The target was a DNA-binding HxlR family transcriptional regulator from Acidobacteriaceae.

Target sequence: MSKTVAMSLRLDRVLLDQIAGQWTLLVLGALCDNEGRARFNAIKRAVPGISQKTLTQCLRQLERNGLVQRRVLTQSPLGVEYSFTKLGDTLETPVAALYEWTATYSAAVRAAQARYDGKTCKK

Starting minibinder sequence: SRKEERKERLIAKLFKIWRGARAGKSDRELERIARRYGVPREIFREYIRYYRELKRRGLRPRFFYIYKFVDEVVQ

Co-folded model of the target and the binder:
């Protein structure tokens, strides 16, 4: 008899949506770039194509979730710095696993896509 | 491109070494991992030096440093 109860696996879909979005994953990667600490504009530069509005929304959501903390800097220049909380640091493992998977398998996925597209043209 | 494909393959391999280093594996164990996954010896040595320098500076060697390293060595 197993020591662990057989579990009904339940994914927190609301939390997953807040963490697994393409912009959110890229923002998390950018924060890691500076030991989990970066000014707003540095994050924006590190995520090509992200709008200021979208970055603000991502960071506020991460702050609301307790994953990043926001600090107003009063030295010149004035600005805002975001950093990982202790809870936010726990995200490195799952995010790293996703990045590793894409690096390992992207070519195979692209090949499968090409085969599908050449086979299933509906026109 | 061929260049981006080389970067991706190297990144994938360096993730194995990074994960072992984070787990506290010895240099001998990490070198064995590098041989298993086909990381050139010179690249392995440079990456471990980079990893150690980050730690010497008091930085946590986070996974994104793999990307920065690969961008420098695959030109």
């Amino acid at each position: 008899m197993s020591k662990t109860v057989a579990m009904s696996l339940r994914l927190d879909r609301v939390l997953l949506d807040q963490i697994a979005g393409q912009w959110t994953l890229l923002v998390l990667g950018a924060l890691c770039d500076n030991e989990g600490r970066a000014r707003f504009n540095a994050i924006k530069r590190a995520v090509p194509g992200i709008s200021q509005k979208t970055l603000t929304q991502c960071l506020r959501q991460l702050e609301r979730n307790g994953l990043v903390q926001r600090r107003v800097l009063t030295q010149s220049p004035l600005g805002v710095e975001y950093s990982f909380t202790k809870l936010g640091d726990t995200l490195e493992t799952p995010v790293a696993a996703l990045y590793e998977w894409t690096a390992t398998y992207s070519a195979a996925v692209r090949a499968a896509q090409a085969r599908y597209d050449g086979k299933t043209c509906k026109k | 491109s061929r260049k981006e494909e080389r970067k991706e393959r190297l990144i994938a391999k360096l993730f194995k070494i990074w994960r072992g280093a984070r787990a506290g594996k010895s240099d001998r164990e990490l070198e064995r991992i590098a041989r298993r996954y086909g990381v050139p010896r010179e690249i392995f040595r440079e990456y471990i030096r980079y990893y150690r320098e980050l730690k010497r500076r008091g930085l946590r060697p986070r996974f994104f440093y793999i990307y920065k390293f690969v961008d420098e060595v695959v030109q």

Every structure and binding outcome described here was computed, not measured.

## Candidate 1: F64Q and Y67I

F64Q and Y67I replaced two aromatic residues in the binder's fourth helix. F64 had rested against target C32 and D33, and Y67 against target Y99. In models of the complex, this variant bound far less favorably than the starting design, which was retained. It could not be placed reliably on the target, perhaps because glutamine and isoleucine lacked the broad packing surfaces of the rings.

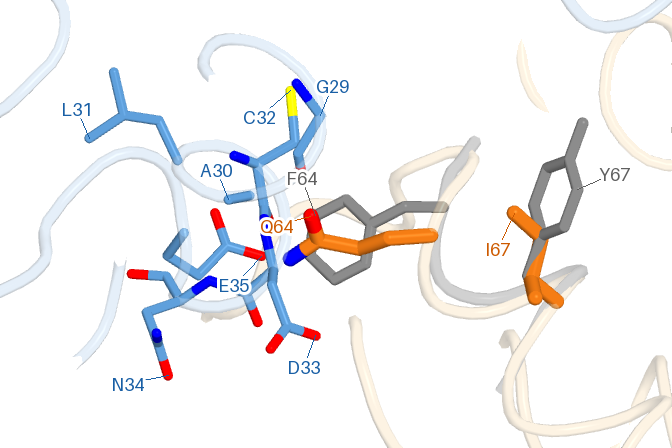
F64Q and Y67I laid onto the starting pose near target C32, D33 and N34, with old side chains gray, new ones orange and target residues blue. The close-ups each come from a single predicted structure, whose polar contacts are dashed; the description keeps to bonds found in a majority of the models.

## Candidate 2: F63G and F64I

F63G removed a ring that lay against target E92, V95, A96 and Y99, while F64I changed its neighbor beside target C32 and D33. Incorporating the pair was predicted to reduce affinity sharply, and both were dropped. No dependable binding arrangement emerged. Glycine probably left a hydrophobic patch uncovered and may have loosened the helix where its backbone hydrogen-bonded to target E92.

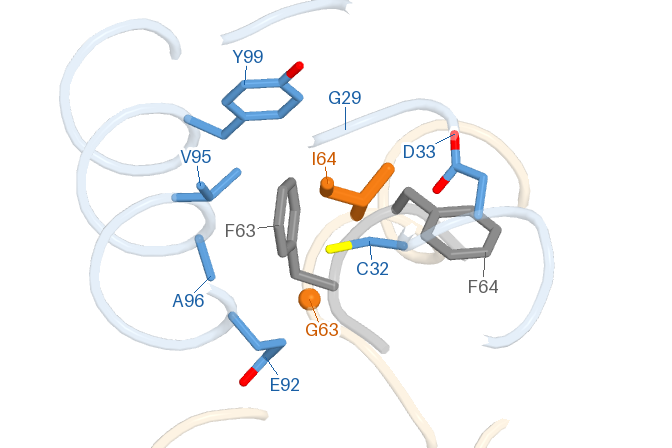
F63G and F64I beside target C32, D33, E92, V95, A96 and Y99.

## Candidate 3: E8I and F63Y

In the binder's first helix, E8I replaced a glutamate that hydrogen-bonded to target S106 and formed a salt bridge with target R110. F63Y added a hydroxyl to the ring beside target V95 and A96. The variant was predicted to lose affinity, so the starting design stayed. Its placement was uncertain, but the lost charge pair or a polar group in nonpolar surroundings could have been responsible.

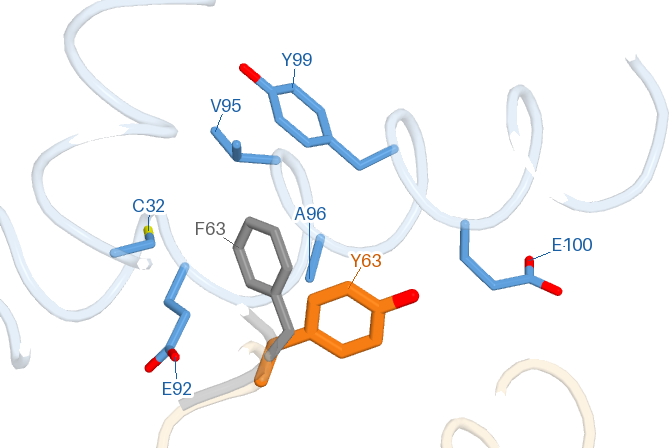
F63Y among target E92, V95, A96 and Y99.

## Candidate 4: R62W and F64M

R62W altered the loop before the fourth helix, where arginine touched target E35 and E92 and paired with target D89. F64M put a flexible chain in place of the ring on target C32 and D33. In this binder, the mutations boosted predicted binding, giving a new best design so far.

W62 gave up the salt bridge but spread across target C32, E35, G36, F84 and E92, while M64 reached target G29, D33 and Y99. The wider packing probably outweighed the lost charge pair, although neither mutation was tested alone.

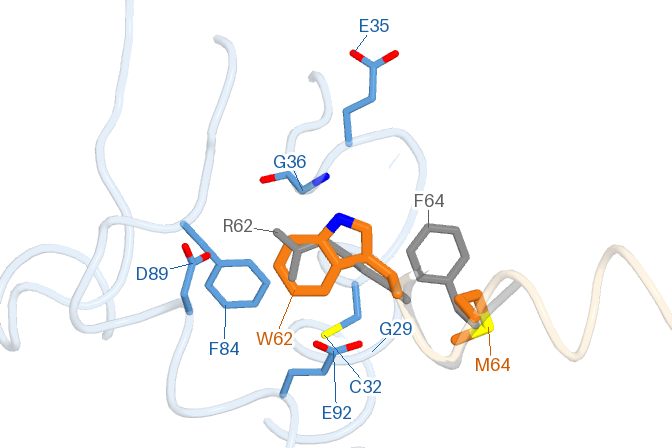
R62W and F64M with target G29, C32, E35, F84, D89 and E92.

## Candidate 5: W62R and M64W

W62R restored arginine where the indole had spanned target C32, G36 and F84, and M64W enlarged the residue touching target G29, D33 and Y99. Under these mutations, the modelled interface became weaker, so W62 and M64 remained. R62 regained its salt bridge to target D89 but packed only against target E92, and W64 met only target C32. A tryptophan at 64 apparently could not replace the coverage of W62 and M64 together.

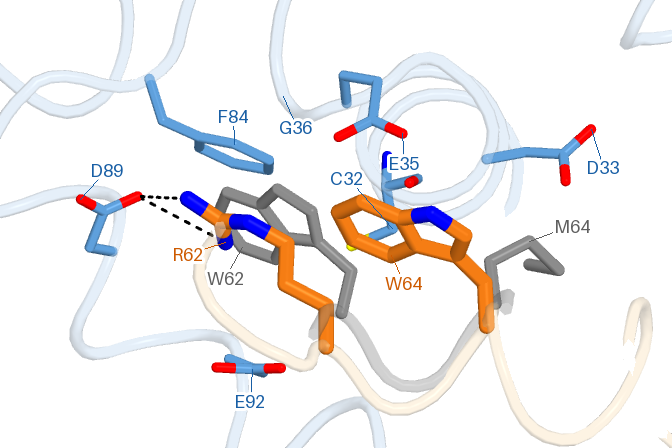
W62R and M64W near target C32, D33, F84, D89 and E92.

## Candidate 6: F15R and R60K

F15R put a charge in the first helix, where phenylalanine covered target A96, Y99 and E100. R60K shortened a loop residue that formed salt bridges with target D89 and E92. Computed affinity decreased steeply relative to the best design so far, and neither mutation was kept. The complex was too uncertain to interpret, but arginine may have suited the nonpolar surface of target A96 poorly, and lysine may have failed to span both carboxylates.

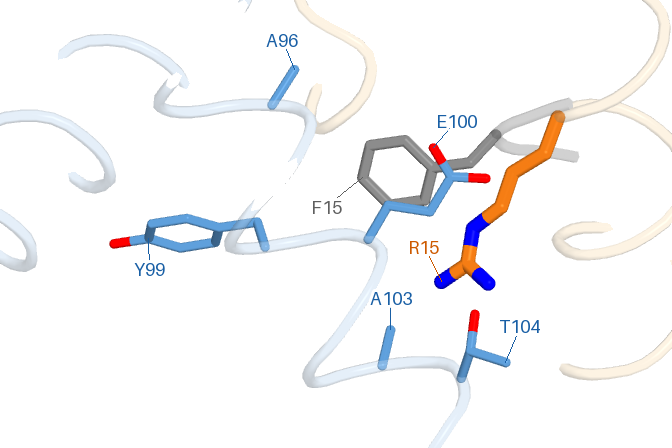
F15R opposite target A96, Y99 and E100.

## Candidate 7: E8L and K68H

E8L removed the carboxylate that engaged target S106 and R110, and K68H replaced a fourth-helix lysine paired with target D33. In the modelled complex, the variant bound more favorably than the best design so far, and both mutations were carried forward.

L8 settled against target A103, while H68 touched and hydrogen-bonded to target D33. A backbone hydrogen bond also appeared between binder M64 and target C32. Leucine suits both a helix and an alanine partner, and the shorter histidine may have let the fourth helix sit closer. The result also suggested that losing E8's charge did not by itself explain candidate 3.

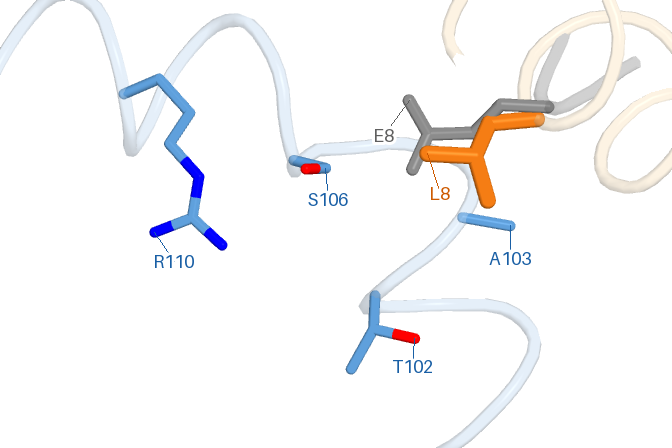
E8L near target A103, S106 and R110.

## Candidate 8: F15R and F63Q

F15R and F63Q put polar side chains in place of two rings that both contacted target A96 and Y99. Incorporating them was expected to reduce affinity greatly, and they were discarded. The model offered no trustworthy placement. The phenylalanines probably formed the hydrophobic center of the interface, where polar groups would pay a price for shedding water.

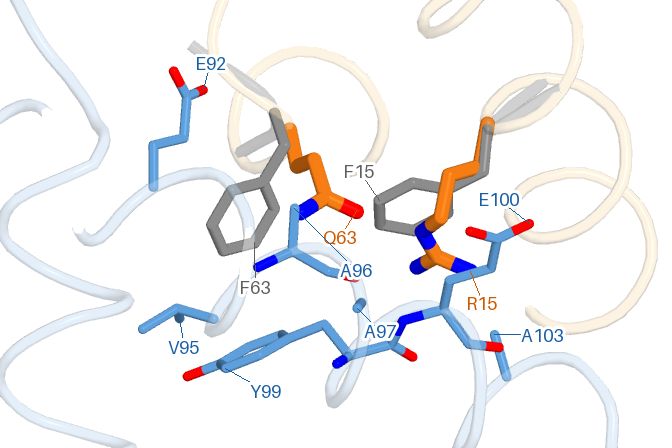
F15R and F63Q laid onto the earlier design's pose, with target V95, A96, Y99 and E100.

## Candidate 9: F63T and Y65E

F63T shrank the residue nestled among target C32, E92, V95, A96 and Y99. Y65E replaced a fourth-helix tyrosine that touched target N34 and hydrogen-bonded to its backbone. The variant was predicted to lose much of its affinity and was set aside. Its contacts remained unresolved. Threonine was probably too small to substitute for the ring, and glutamate may have been repelled by target D33 and E35.

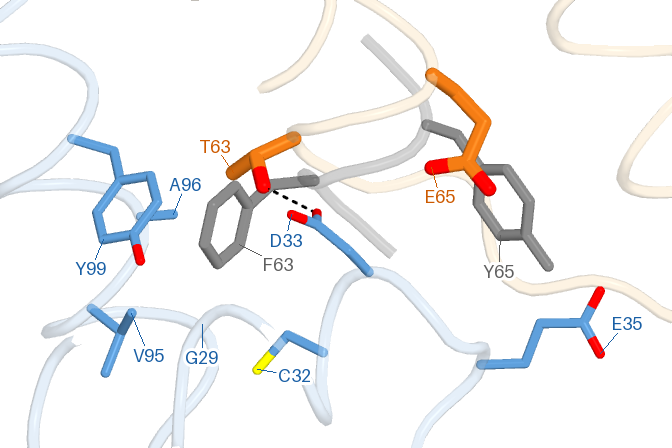
F63T and Y65E near target C32, D33, E35, V95 and Y99.

## Candidate 10: R57G and R60F

R57G removed a third-helix side chain that only grazed target E35. R60F replaced the arginine that paired with target D89 and E92 and hydrogen-bonded to the D89 backbone. In this binder, the pair strongly reduced predicted binding and was not adopted. No reliable complex was obtained, but phenylalanine could not have supplied those polar bonds, and glycine may have destabilized the helix.

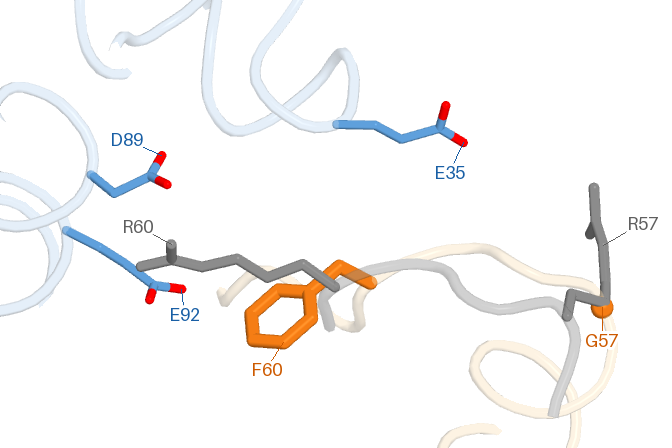
R57G and R60F with target E35, D89 and E92.

## Candidate 11: R22I and R60E

R22I took away a first-helix salt bridge to target E92, and R60E reversed the charge facing target D89 and E92. Under these mutations, the computed interface became much weaker, so both arginines stayed. Although the binding geometry was unclear, the likely cause was electrostatic: an acidic patch had lost positive partners and been offered another acid.

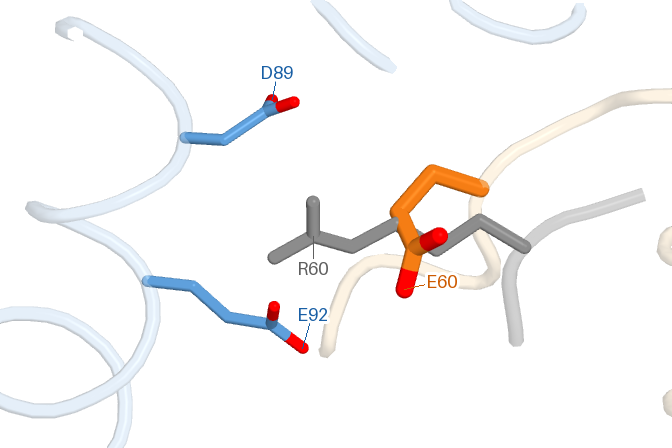
R60E facing target D89 and E92.

## Candidate 12: R60W and F63L

R60W exchanged the partner of target D89 and E92 for a large neutral ring, while F63L trimmed the residue on target V95, A96 and Y99. Predicted affinity fell far below that of the best design so far, which was retained. The variant found no convincing position on the target. Hydrophobicity alone seemed insufficient, whether the missing feature was the charge at 60, the ring at 63 or both.

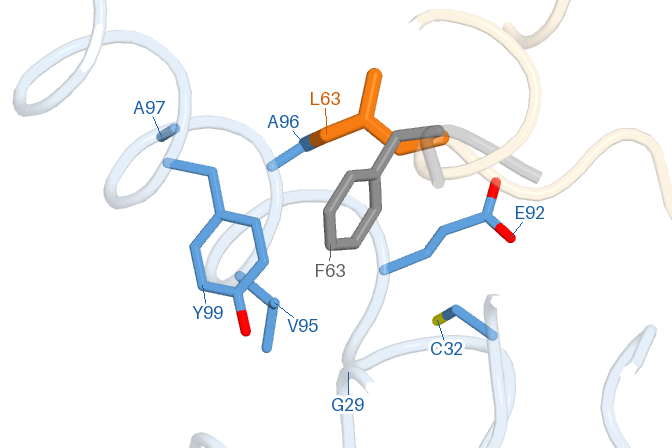
F63L among target C32, E92, V95, A96 and Y99.

## Candidate 13: F15L and F63Y

F15L and F63Y made conservative changes to the two rings sharing target A96 and Y99. In the modelled complex, the variant bound far less favorably than the best design so far and was rejected. Its new contacts could not be established. Leucine may have covered too little surface, or the tyrosine hydroxyl, also present in candidate 3, may have lacked room.

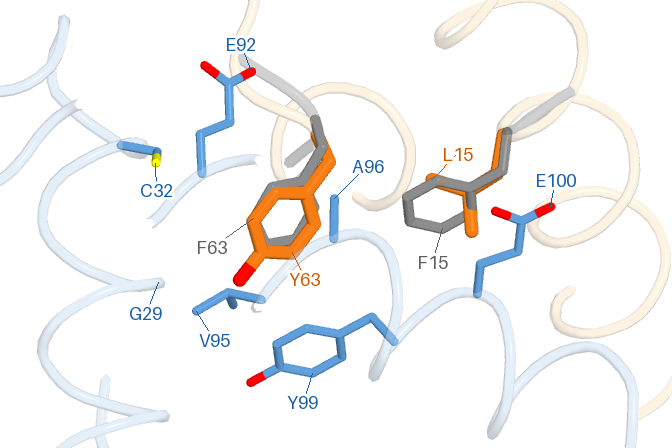
F15L and F63Y beside target V95, A96, Y99 and E100.

## Candidate 14: P40S and E46R

P40S changed a binder loop and E46R reversed a charge in the third helix. Neither original residue was in consistent contact with the target. Incorporating the pair was predicted to boost affinity, and this became the best design so far. S40 and R46 made no lasting contact either, so the interface did not explain the gain. An effect on the fold, or long-range attraction to the acidic site, was possible.

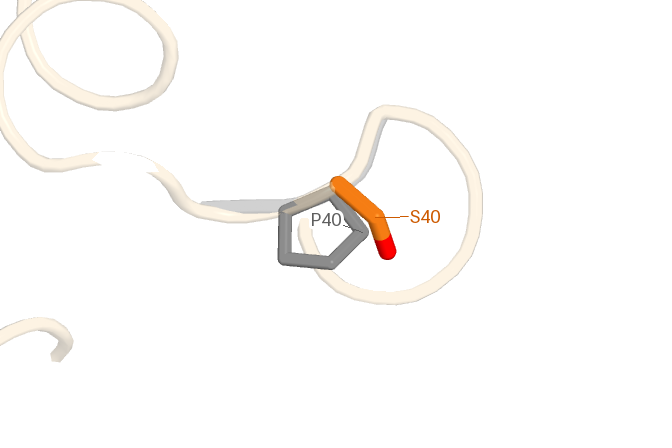
P40S, with no target residue close enough to be drawn.

## Candidate 15: W18H and G58H

W18H reduced a first-helix ring lying on target E92 and A96, and G58H added a side chain at a loop position with no persistent target contact. The variant was expected to lose affinity and was not carried forward. Neither histidine engaged the target steadily. Lost tryptophan packing was the simplest explanation, though replacing glycine could also have strained the loop.

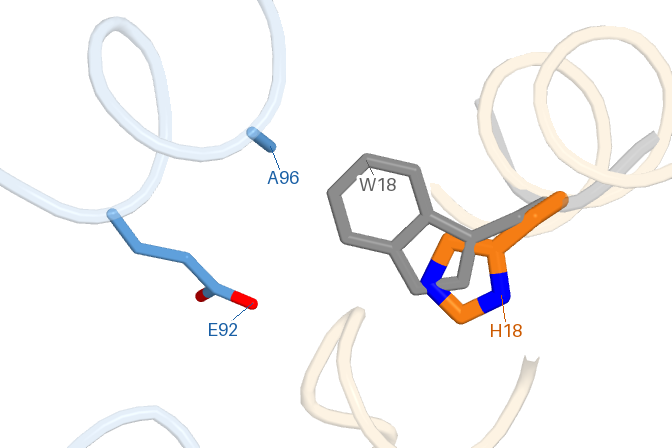
W18H near target E92 and A96.

## Candidate 16: R19N and Y67F

R19N neutralized a first-helix residue that formed a salt bridge with target E100, and Y67F removed the hydroxyl from the ring against target Y99. In this binder, the mutations reduced computed binding, and both were dropped. F67 still met target Y99, N19 hydrogen-bonded to target E100, and binder R22 gained a hydrogen bond to target T93. These bonds probably did not repay the lost charge pair, although the missing hydroxyl may also have mattered.

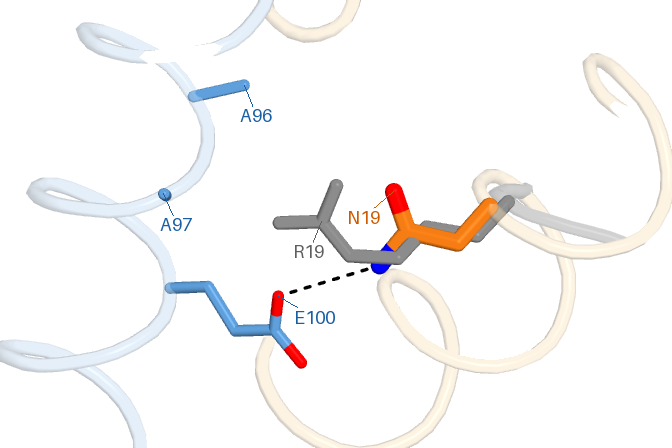
R19N beside target A96, A97 and E100.

## Candidate 17: P61H and F63I

P61H replaced a loop proline that just brushed target E92, and F63I substituted a branched chain for the ring among target C32, V95, A96 and Y99. Under this pair, the predicted interface became far weaker, leaving the best design so far unchanged. No well-defined complex resulted. Isoleucine may have fitted the ring's site poorly, and proline may have helped orient binder R60 and W62.

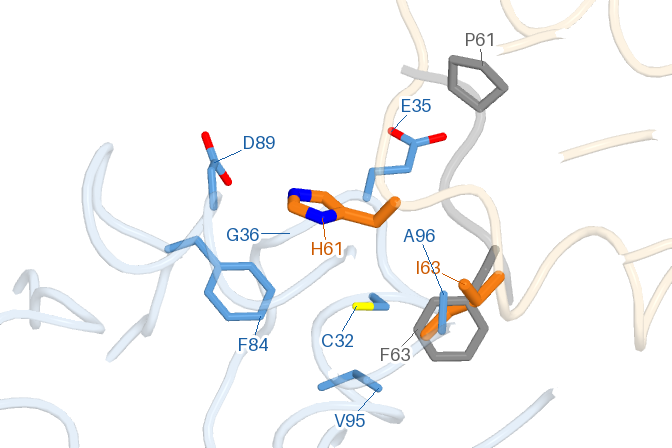
P61H and F63I near target C32, E35, F84, V95 and A96.

## The final design and its lessons

The best design overall was candidate 14, which carried E8L, P40S, E46R, R62W, F64M and K68H and was predicted to bind far better than the starting design.

Final sequence: SRKEERKLRLIAKLFKIWRGARAGKSDRELERIARRYGVSREIFRRYIRYYRELKRRGLRPWFMYIYHFVDEVVQ

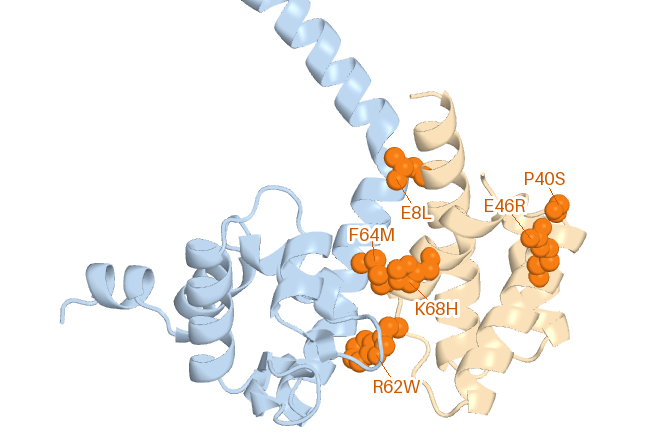
The whole final complex, with the target pale blue, the binder pale orange and the side chains that differ from the start as orange spheres.

Because mutations came in pairs, the preferences of single positions remained inferences. The predictions favored an aromatic center, with binder F15 and F63 covering target A96 and Y99, flanked by binder W18 and Y67. Beside it, they favored a broad tryptophan at 62 reaching target G36 and F84, together with a flexible methionine at 64. At the edges, they favored leucine at 8 against target A103, combined with histidine at 68 hydrogen-bonding to target D33.

Positive side chains complemented the acidic rim: binder K16 and R19 paired with target E100, binder R22 with target E92, and binder R60 with target D89 and E92. The salt bridges at binder positions 8, 62 and 68 could be traded for new packing or hydrogen bonds. By contrast, every candidate that altered F15, R60 or F63 lost predicted affinity, even when the change was conservative. The predictions therefore favored keeping those three intact, and avoiding smaller or more polar residues in the aromatic center and negative charges facing the acidic rim.